# Nanobody swaps against a bacterial NIPSNAP domain-containing protein

The target is a NIPSNAP domain-containing protein from bacteria.

Target sequence: MKAKVVEKVKFAPGKWKEAGALMKNFMEMAQKQGFPPVKIYGFISGGDVVQTLNFVTDWDSLGNMETVMDKMFSDPRMLEMMEKWSNVVESHEVSILKELSPEELGM

Starting nanobody, numbered sequentially: QVQLQESGGGLVEAGGSLRLSCLGSGLTDDIRFEGWFRQAPGKEREFVASINWSSGKTNYADSVKGRFTISRDNAKNTVYLQMSSLKPEDTAVYYCAGVDYMFRMVWGQGTQVTVSS

Modelled complex:
């Protein structure tokens, strides 16, 4: 089952430089571990426009996603990086989406 | 939601041993990584040890290698930190932490370890 993962991250005020360095490290690790391309979206409008980004990845299956995530969590630095991340974000929300066809909706 | 609760802290003499416990409750099946951090007065919180939930692989800070051992009892949803050859420099509040499959981090409230000389 294909999945689209959307990670909505709101950053703490004044933490952009530290957050940027951490994001670079996460992205390098993700590329080495077989993540699909990460697309980054900002808000042009809406209630979340202030310091909020969406990181979007498309996965061939949940099983492939679990395998890649398990490899990332095998890196001894992961827990340390997550601790630092907790200091620079106000929130980190993750949604896993399935594309639906009109037929699945009775259309 | 996962909740973590530390126990086992206390006062111990240098050279002594202490075992910390971190009991998990709630949706613990989502946890992929667990570990310990510590924070001494006036210092930044630092990494101590970690264990990968599925593989059992461990990692340690250089300052504790050979003296501390992290382990997990899956049946009890409990992570342990066995501390041996304790030094005054190990005095800190020790925090249990976990990271779930969705990159959510959870923390315990901390337990004080005091190592007297």
């Amino acid at each position: 089952m294909k999945a689209k993962v959307v990670e909505k991250v709101k950053f703490a005020p004044g933490k952009w430089k530290e957050a940027g360095a951490l994001m670079k490290n996460f992205m390098e690790m993700a590329q080495k571990q077989g993540f699909p391309p990460v697309k980054i979206y900002g808000f042009i409008s809406g209630g979340d426009v202030v310091q909020t980004l969406n990181f979007v990845t498309d996965w061939d299956s949940l099983g492939n996603m679990e395998t890649v995530m398990d490899k990332m969590f095998s890196d001894p630095r992961m827990l340390e990086m997550m601790e630092k991340w907790s200091n620079v974000v106000e929130s980190h929300e993750v949604s896993i989406l399935k594309e639906l066809s009109p037929e699945e909706l009775g259309m | 939601q996962v909740q973590l609760q530390e126990s086992g802290g206390g006062l111990v003499e240098a050279g002594g041993s202490l075992r910390l416990s971190c009991l998990g409750s709630g949706l613990t099946d989502d946890i992929r990584f667990e570990g310990w951090f510590r924070q001494a007065p006036g210092k930044e919180r630092e990494f101590v040890a970690s264990i990968n939930w599925s593989s059992g692989k461990t990692n340690y800070a250089d300052s504790v290698k050979g003296r501390f051992t992290i382990s997990r009892d899956n049946a009890k949803n409990t992570v342990y930190l066995q501390m041996s050859s304790l030094k005054p420099e190990d005095t800190a509040v020790y925090y249990c932490a976990g990271v779930d499959y969705m990159f959510r981090m959870v923390w315990g409230q901390g337990t004080q370890v005091t190592v007297s000389s």

All structures and outcomes here are model predictions rather than experimental results.

## Step 1: R32N + N52T + Y101R

This change is predicted to be neutral for binding, so the starting design remains the reference. In CDR1, N32 keeps R32's contact with target F73 but loses its salt bridge to D70. In CDR2, T52 gives up a hydrogen bond to the target's F73 backbone. In CDR3, Y101 rests against target M65 and M69, whereas R101 only grazes E66 and D70. New contacts from binder F33 and S50 may offset these losses.

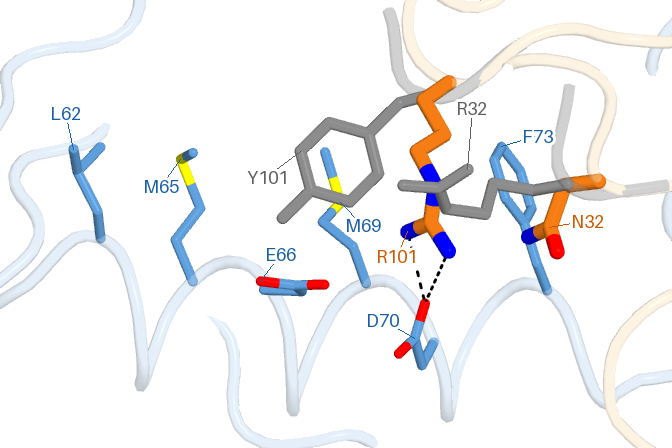
Y101R and R32N near target M65, E66, M69, D70 and F73, with old side chains gray, new ones orange and target residues blue. Dashes in these pictures mark polar contacts in a single prediction; only those that persist from model to model count as bonds in the text.

## Step 2: N59Y + F103Y + M105Y

This mutant should bind the target less avidly than the reference. Originally, CDR2's N59 touches target P76, while CDR3's F103 and M105 cover a hydrophobic patch that includes target F73, L79 and M82. The variant cannot be placed reliably. The tyrosines may crowd the interface, but none can be blamed alone.

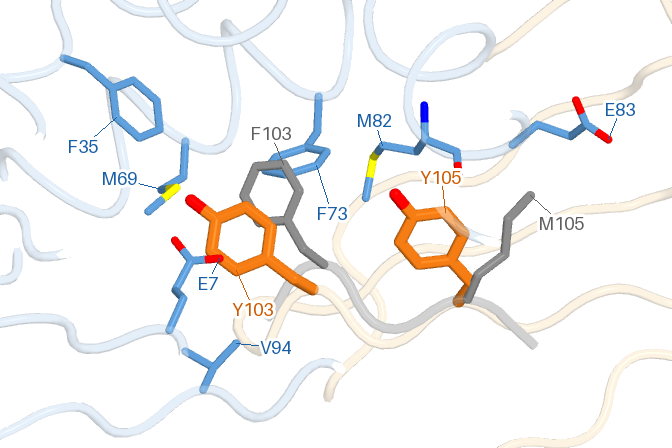
F103Y and M105Y near target F73, M82 and E83.

## Step 3: S50T + Y101Q

In silico, S50T + Y101Q should lower affinity for the target. CDR2's S50 lies against target L79, where threonine adds a methyl group, and glutamine replaces the ring that meets target M65 and M69. The new pose is uncertain. Ring loss alone is a weak explanation, since step 1 tolerates it.

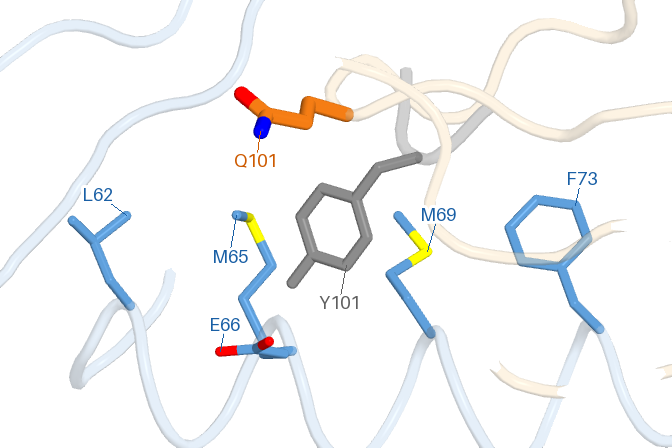
Y101Q near target M65, E66 and M69.

## Step 4: F103I + M105L

Our model suggests that F103I + M105L hinders recognition of the target. In the reference, F103 reaches target M69, M72, F73, M78 and M82, and M105 meets L79, M82 and E83. Both replacements are hydrophobic, yet no dependable pose emerges, so shape may matter as well as hydrophobicity.

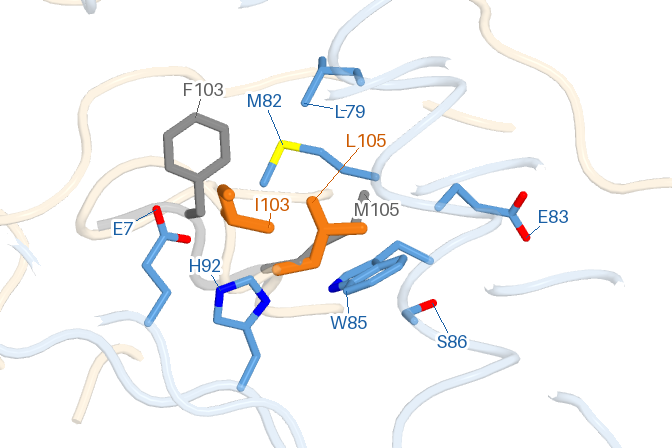
F103I and M105L near target L79, M82 and E83.

## Step 5: F33L + S50R + N59R

The change seems to hurt predicted binding and leaves the docking unresolved. Leucine replaces the CDR1 ring that meets target F73 and M78. The arginines take positions facing target L79 and P76, nonpolar neighbors that may accommodate long, charged side chains poorly.

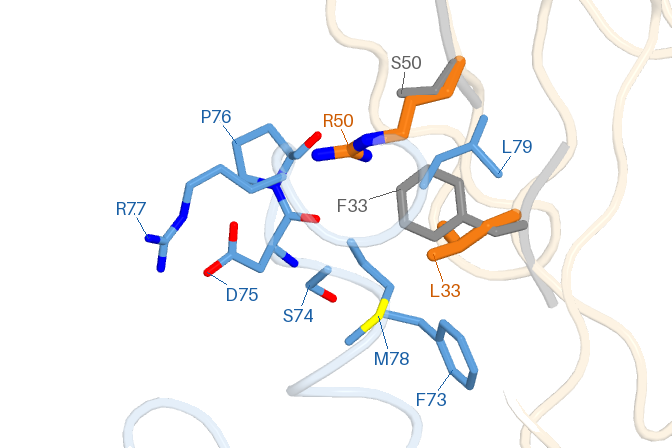
F33L and S50R, laid onto the reference pose, near target F73, P76, M78 and L79.

## Step 6: N59T + F103I

This change is expected to hurt binding. Threonine replaces the amide beside target P76, and isoleucine replaces the ring beside F73 and M82. Again the model finds no convincing placement. F103I is shared with step 4, which makes it a suspect, though it is never tested alone.

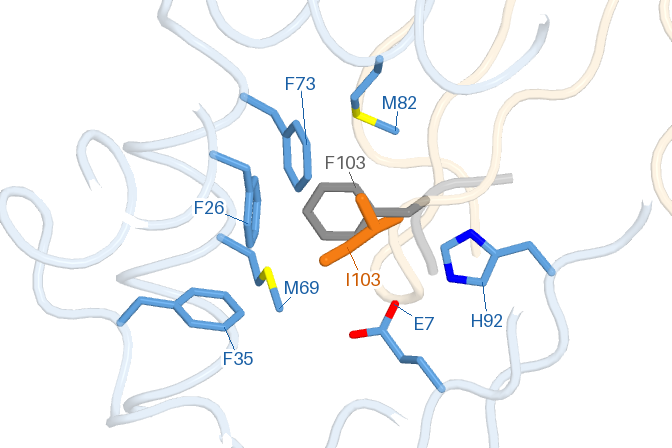
F103I near target M69, F73 and M82.

## Step 7: R32W + N52L + D100Y

The mutant should bind less avidly than the reference. W32 cannot keep the salt bridge to target D70, and L52 has no side-chain group to bond with the F73 backbone. Y100 enlarges a CDR3 residue that only brushes target F73. Step 1 tolerates losing both polar links, so added bulk is a plausible cause, but the pose is too uncertain to tell.

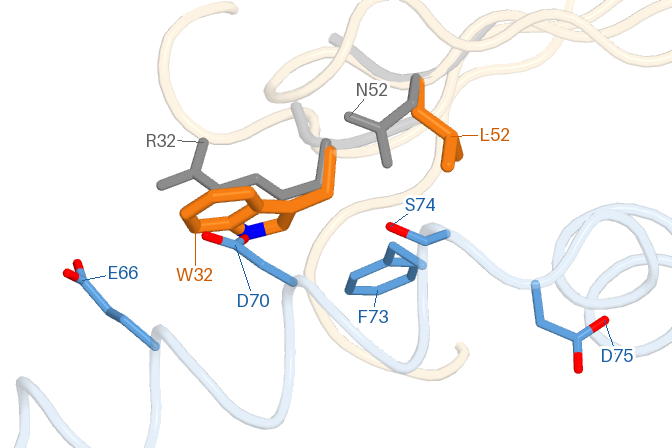
R32W and N52L, laid onto the reference pose, near target D70, F73 and S74.

## Step 8: R32S + G35K

In silico, R32S + G35K should lower affinity, and the complex is poorly defined. Serine removes the charge that pairs with target D70. CDR1's G35 sits just at the edge of target L79, where a lysine may find neither room nor a partner for its charge.

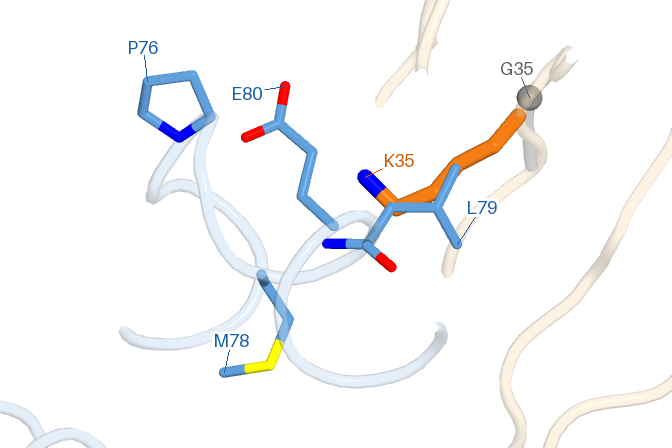
G35K, laid onto the reference pose, near target M78, L79 and E80.

## Step 9: G35Y + Y101W

Our model suggests that this pair hinders recognition. Tyrosine replaces the glycine near target L79, and tryptophan enlarges the ring against M65 and M69. No reliable pose results. Together with step 8, this hints that binder position 35 has little spare room.

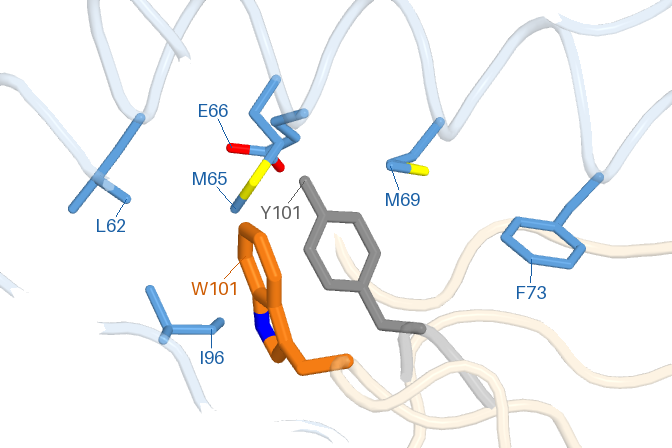
Y101W near target M65, M69 and F73.

## Step 10: S54R + K57V + R104N

The change seems to help predicted binding, and this variant becomes the reference. None of the old side chains holds a steady target contact. R54 now reaches from CDR2 to form salt bridges with E66 and D70 on a target helix, a charge match that plausibly contributes to the gain. V57 stays clear, and CDR3's N104 lightly touches target M82 and H92. Binder F103 also shifts, gaining target H92 and leaving M69 and M78.

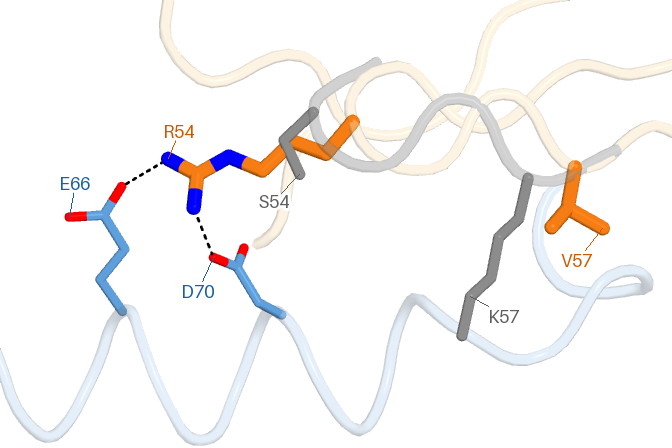
S54R and K57V with target E66 and D70.

## Step 11: R32H + F33L + A97Q

This change is predicted to hurt binding severely, and the variant has no trustworthy pose. In the reference, R32 pairs with target E66 and D70, which a shorter, mostly uncharged histidine is unlikely to match. L33 shrinks a residue spanning target F73 to L79, while Q97 puts a larger, polar group at the base of CDR3, near L79.

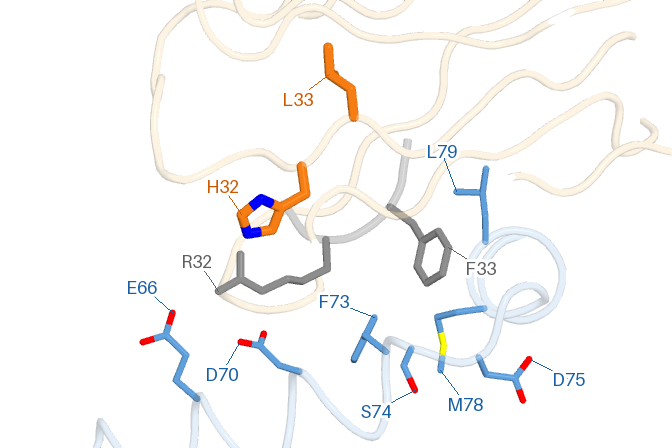
F33L and R32H, laid onto the reference pose, near target E66, D70, F73 and L79.

## Step 12: F33I + V99I + F103K

The mutant should bind about as well as the reference, which is retained. I33 keeps target F73, M78 and L79 but loses D75 and P76. In CDR3, I99 trades target F73 for M78. K103 gives up target F26 and M72, keeps F73, M82 and H92, and forms a salt bridge with E7. Position 103 apparently can do without a ring, perhaps when it finds a polar partner.

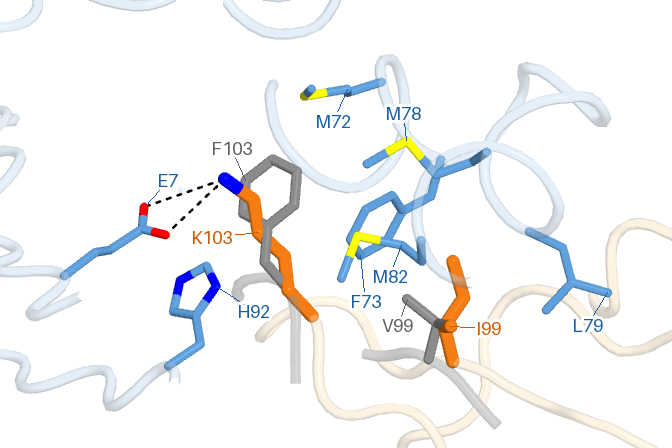
F103K and V99I near target E7, F73, M82 and H92.

## Step 13: R32H + F103Q

In silico, R32H + F103Q should lower affinity sharply. The swaps remove the arginine paired with target E66 and D70 and the ring against F73, M82 and H92, and the placement becomes unreliable. R32H appears in both large drops, which casts suspicion on it without clearing glutamine.

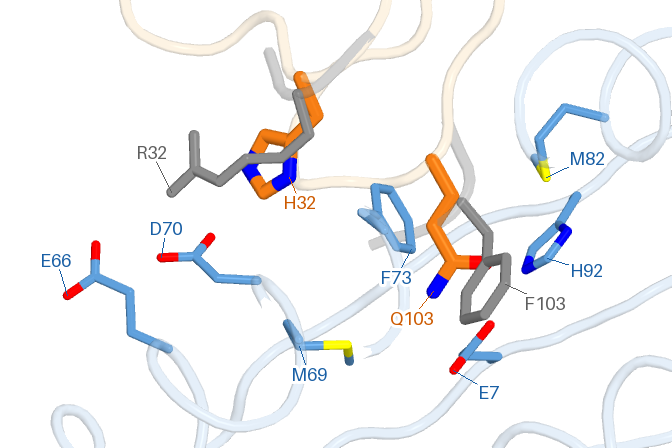
F103Q and R32H near target E7, E66, D70 and F73.

## Step 14: Y101R + M102N + F103N

Our model suggests that these swaps greatly enhance recognition, and they are carried into the reference. R101 leaves target M69 and F73 and only skims V94. N102 drops target M65, lies against E93 and hydrogen-bonds to the V94 backbone. N103 hydrogen-bonds to target E7 while staying against M82 and H92, and binder N104 gains a bond to the H92 backbone.

CDR3 thus trades hydrophobic contacts for hydrogen bonds along the target's strands. Short amides probably suit these polar groups, although no swap is isolated. The gain comes despite binder R32 losing its salt bridge to target D70.

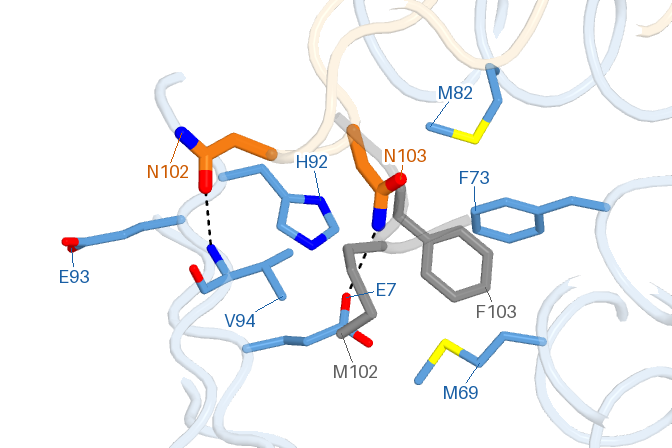
F103N and M102N near target E7, H92, E93 and V94.

## Step 15: F33L + N52T

The change seems to help predicted binding, and both swaps join the reference. L33 keeps the ring's contacts with target F73, M78 and L79. T52 exchanges a backbone hydrogen bond for close contact with target F73 and S74. Binder S55 now hydrogen-bonds to target D70 as R54 loses that salt bridge, and binder V57 reaches S74.

The smaller side chains may let CDR2 settle against the helix. Both swaps appear earlier in sets that bring no gain, so their value probably depends on the surrounding residues.

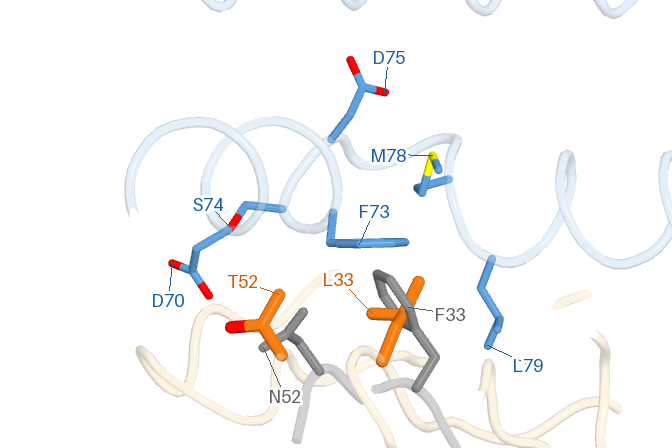
F33L and N52T near target F73, S74, M78 and L79.

## Step 16: D29S + E34I

This change is modelled as neutral for binding and is not kept. CDR1 position 29 has no steady target contact with either residue, and I34, like E34, only brushes target L79. These acidic residues seem to contribute little to the interface.

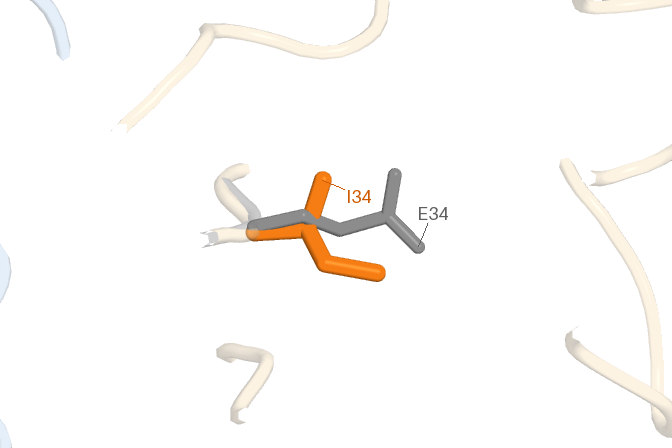
E34I, with no target residue close enough to draw.

## Step 17: D29S + W53V

The mutant should bind much as the reference does, and the reference stays. Neither position contacts the target steadily before or after, which likely explains why even CDR2's large tryptophan can be replaced.

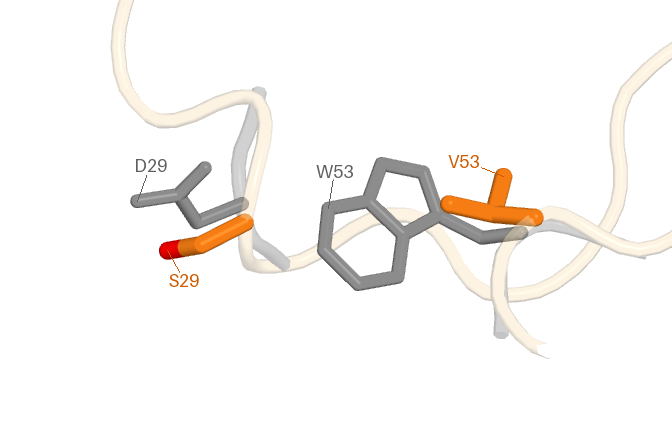
D29S and W53V, with no target residue close enough to draw.

## The resulting design

The best design comes from step 15 and carries F33L + N52T + S54R + K57V + Y101R + M102N + F103N + R104N. It is predicted to bind far better than the start, with a confidently modelled interface.

Final sequence: QVQLQESGGGLVEAGGSLRLSCLGSGLTDDIRLEGWFRQAPGKEREFVASITWRSGVTNYADSVKGRFTISRDNAKNTVYLQMSSLKPEDTAVYYCAGVDRNNNMVWGQGTQVTVSS

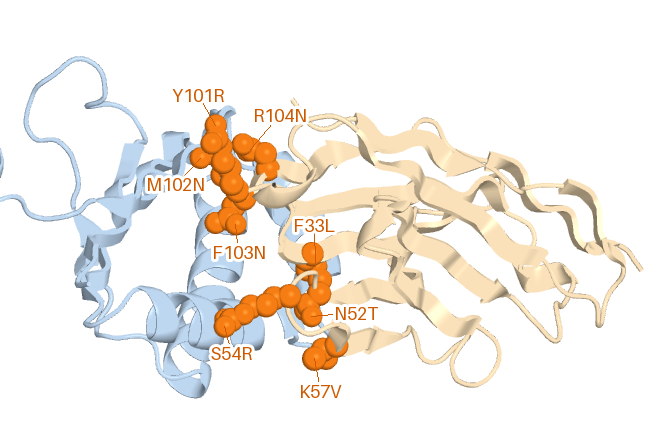
The whole final complex, with the target pale blue, the binder pale orange and changed side chains as orange spheres.

## What this target wants

The predictions favor nonpolar cover over target F73, M78, L79 and M82, supplied by binder L33, V99 and M105. Framework F37, F47 and W107 extend it toward target E80 and E83, and binder R45 forms a salt bridge with E83.

Along the target's strands, they favor short amides at binder positions 102 to 104, bonding to E7 and the backbones of H92 and V94. In CDR2, they favor R54 and S55 beside the acidic target residues E66 and D70, with compact T52 and V57 against S74 and N59 bonding to its backbone.

Binder positions 29, 34 and 53 appear tolerant. The predictions argue against bulky residues at 35, histidine at 32, isoleucine at 103, and replacing S50, N59 or M105. Each of these warnings rests on combined swaps with uncertain poses, so all are tentative.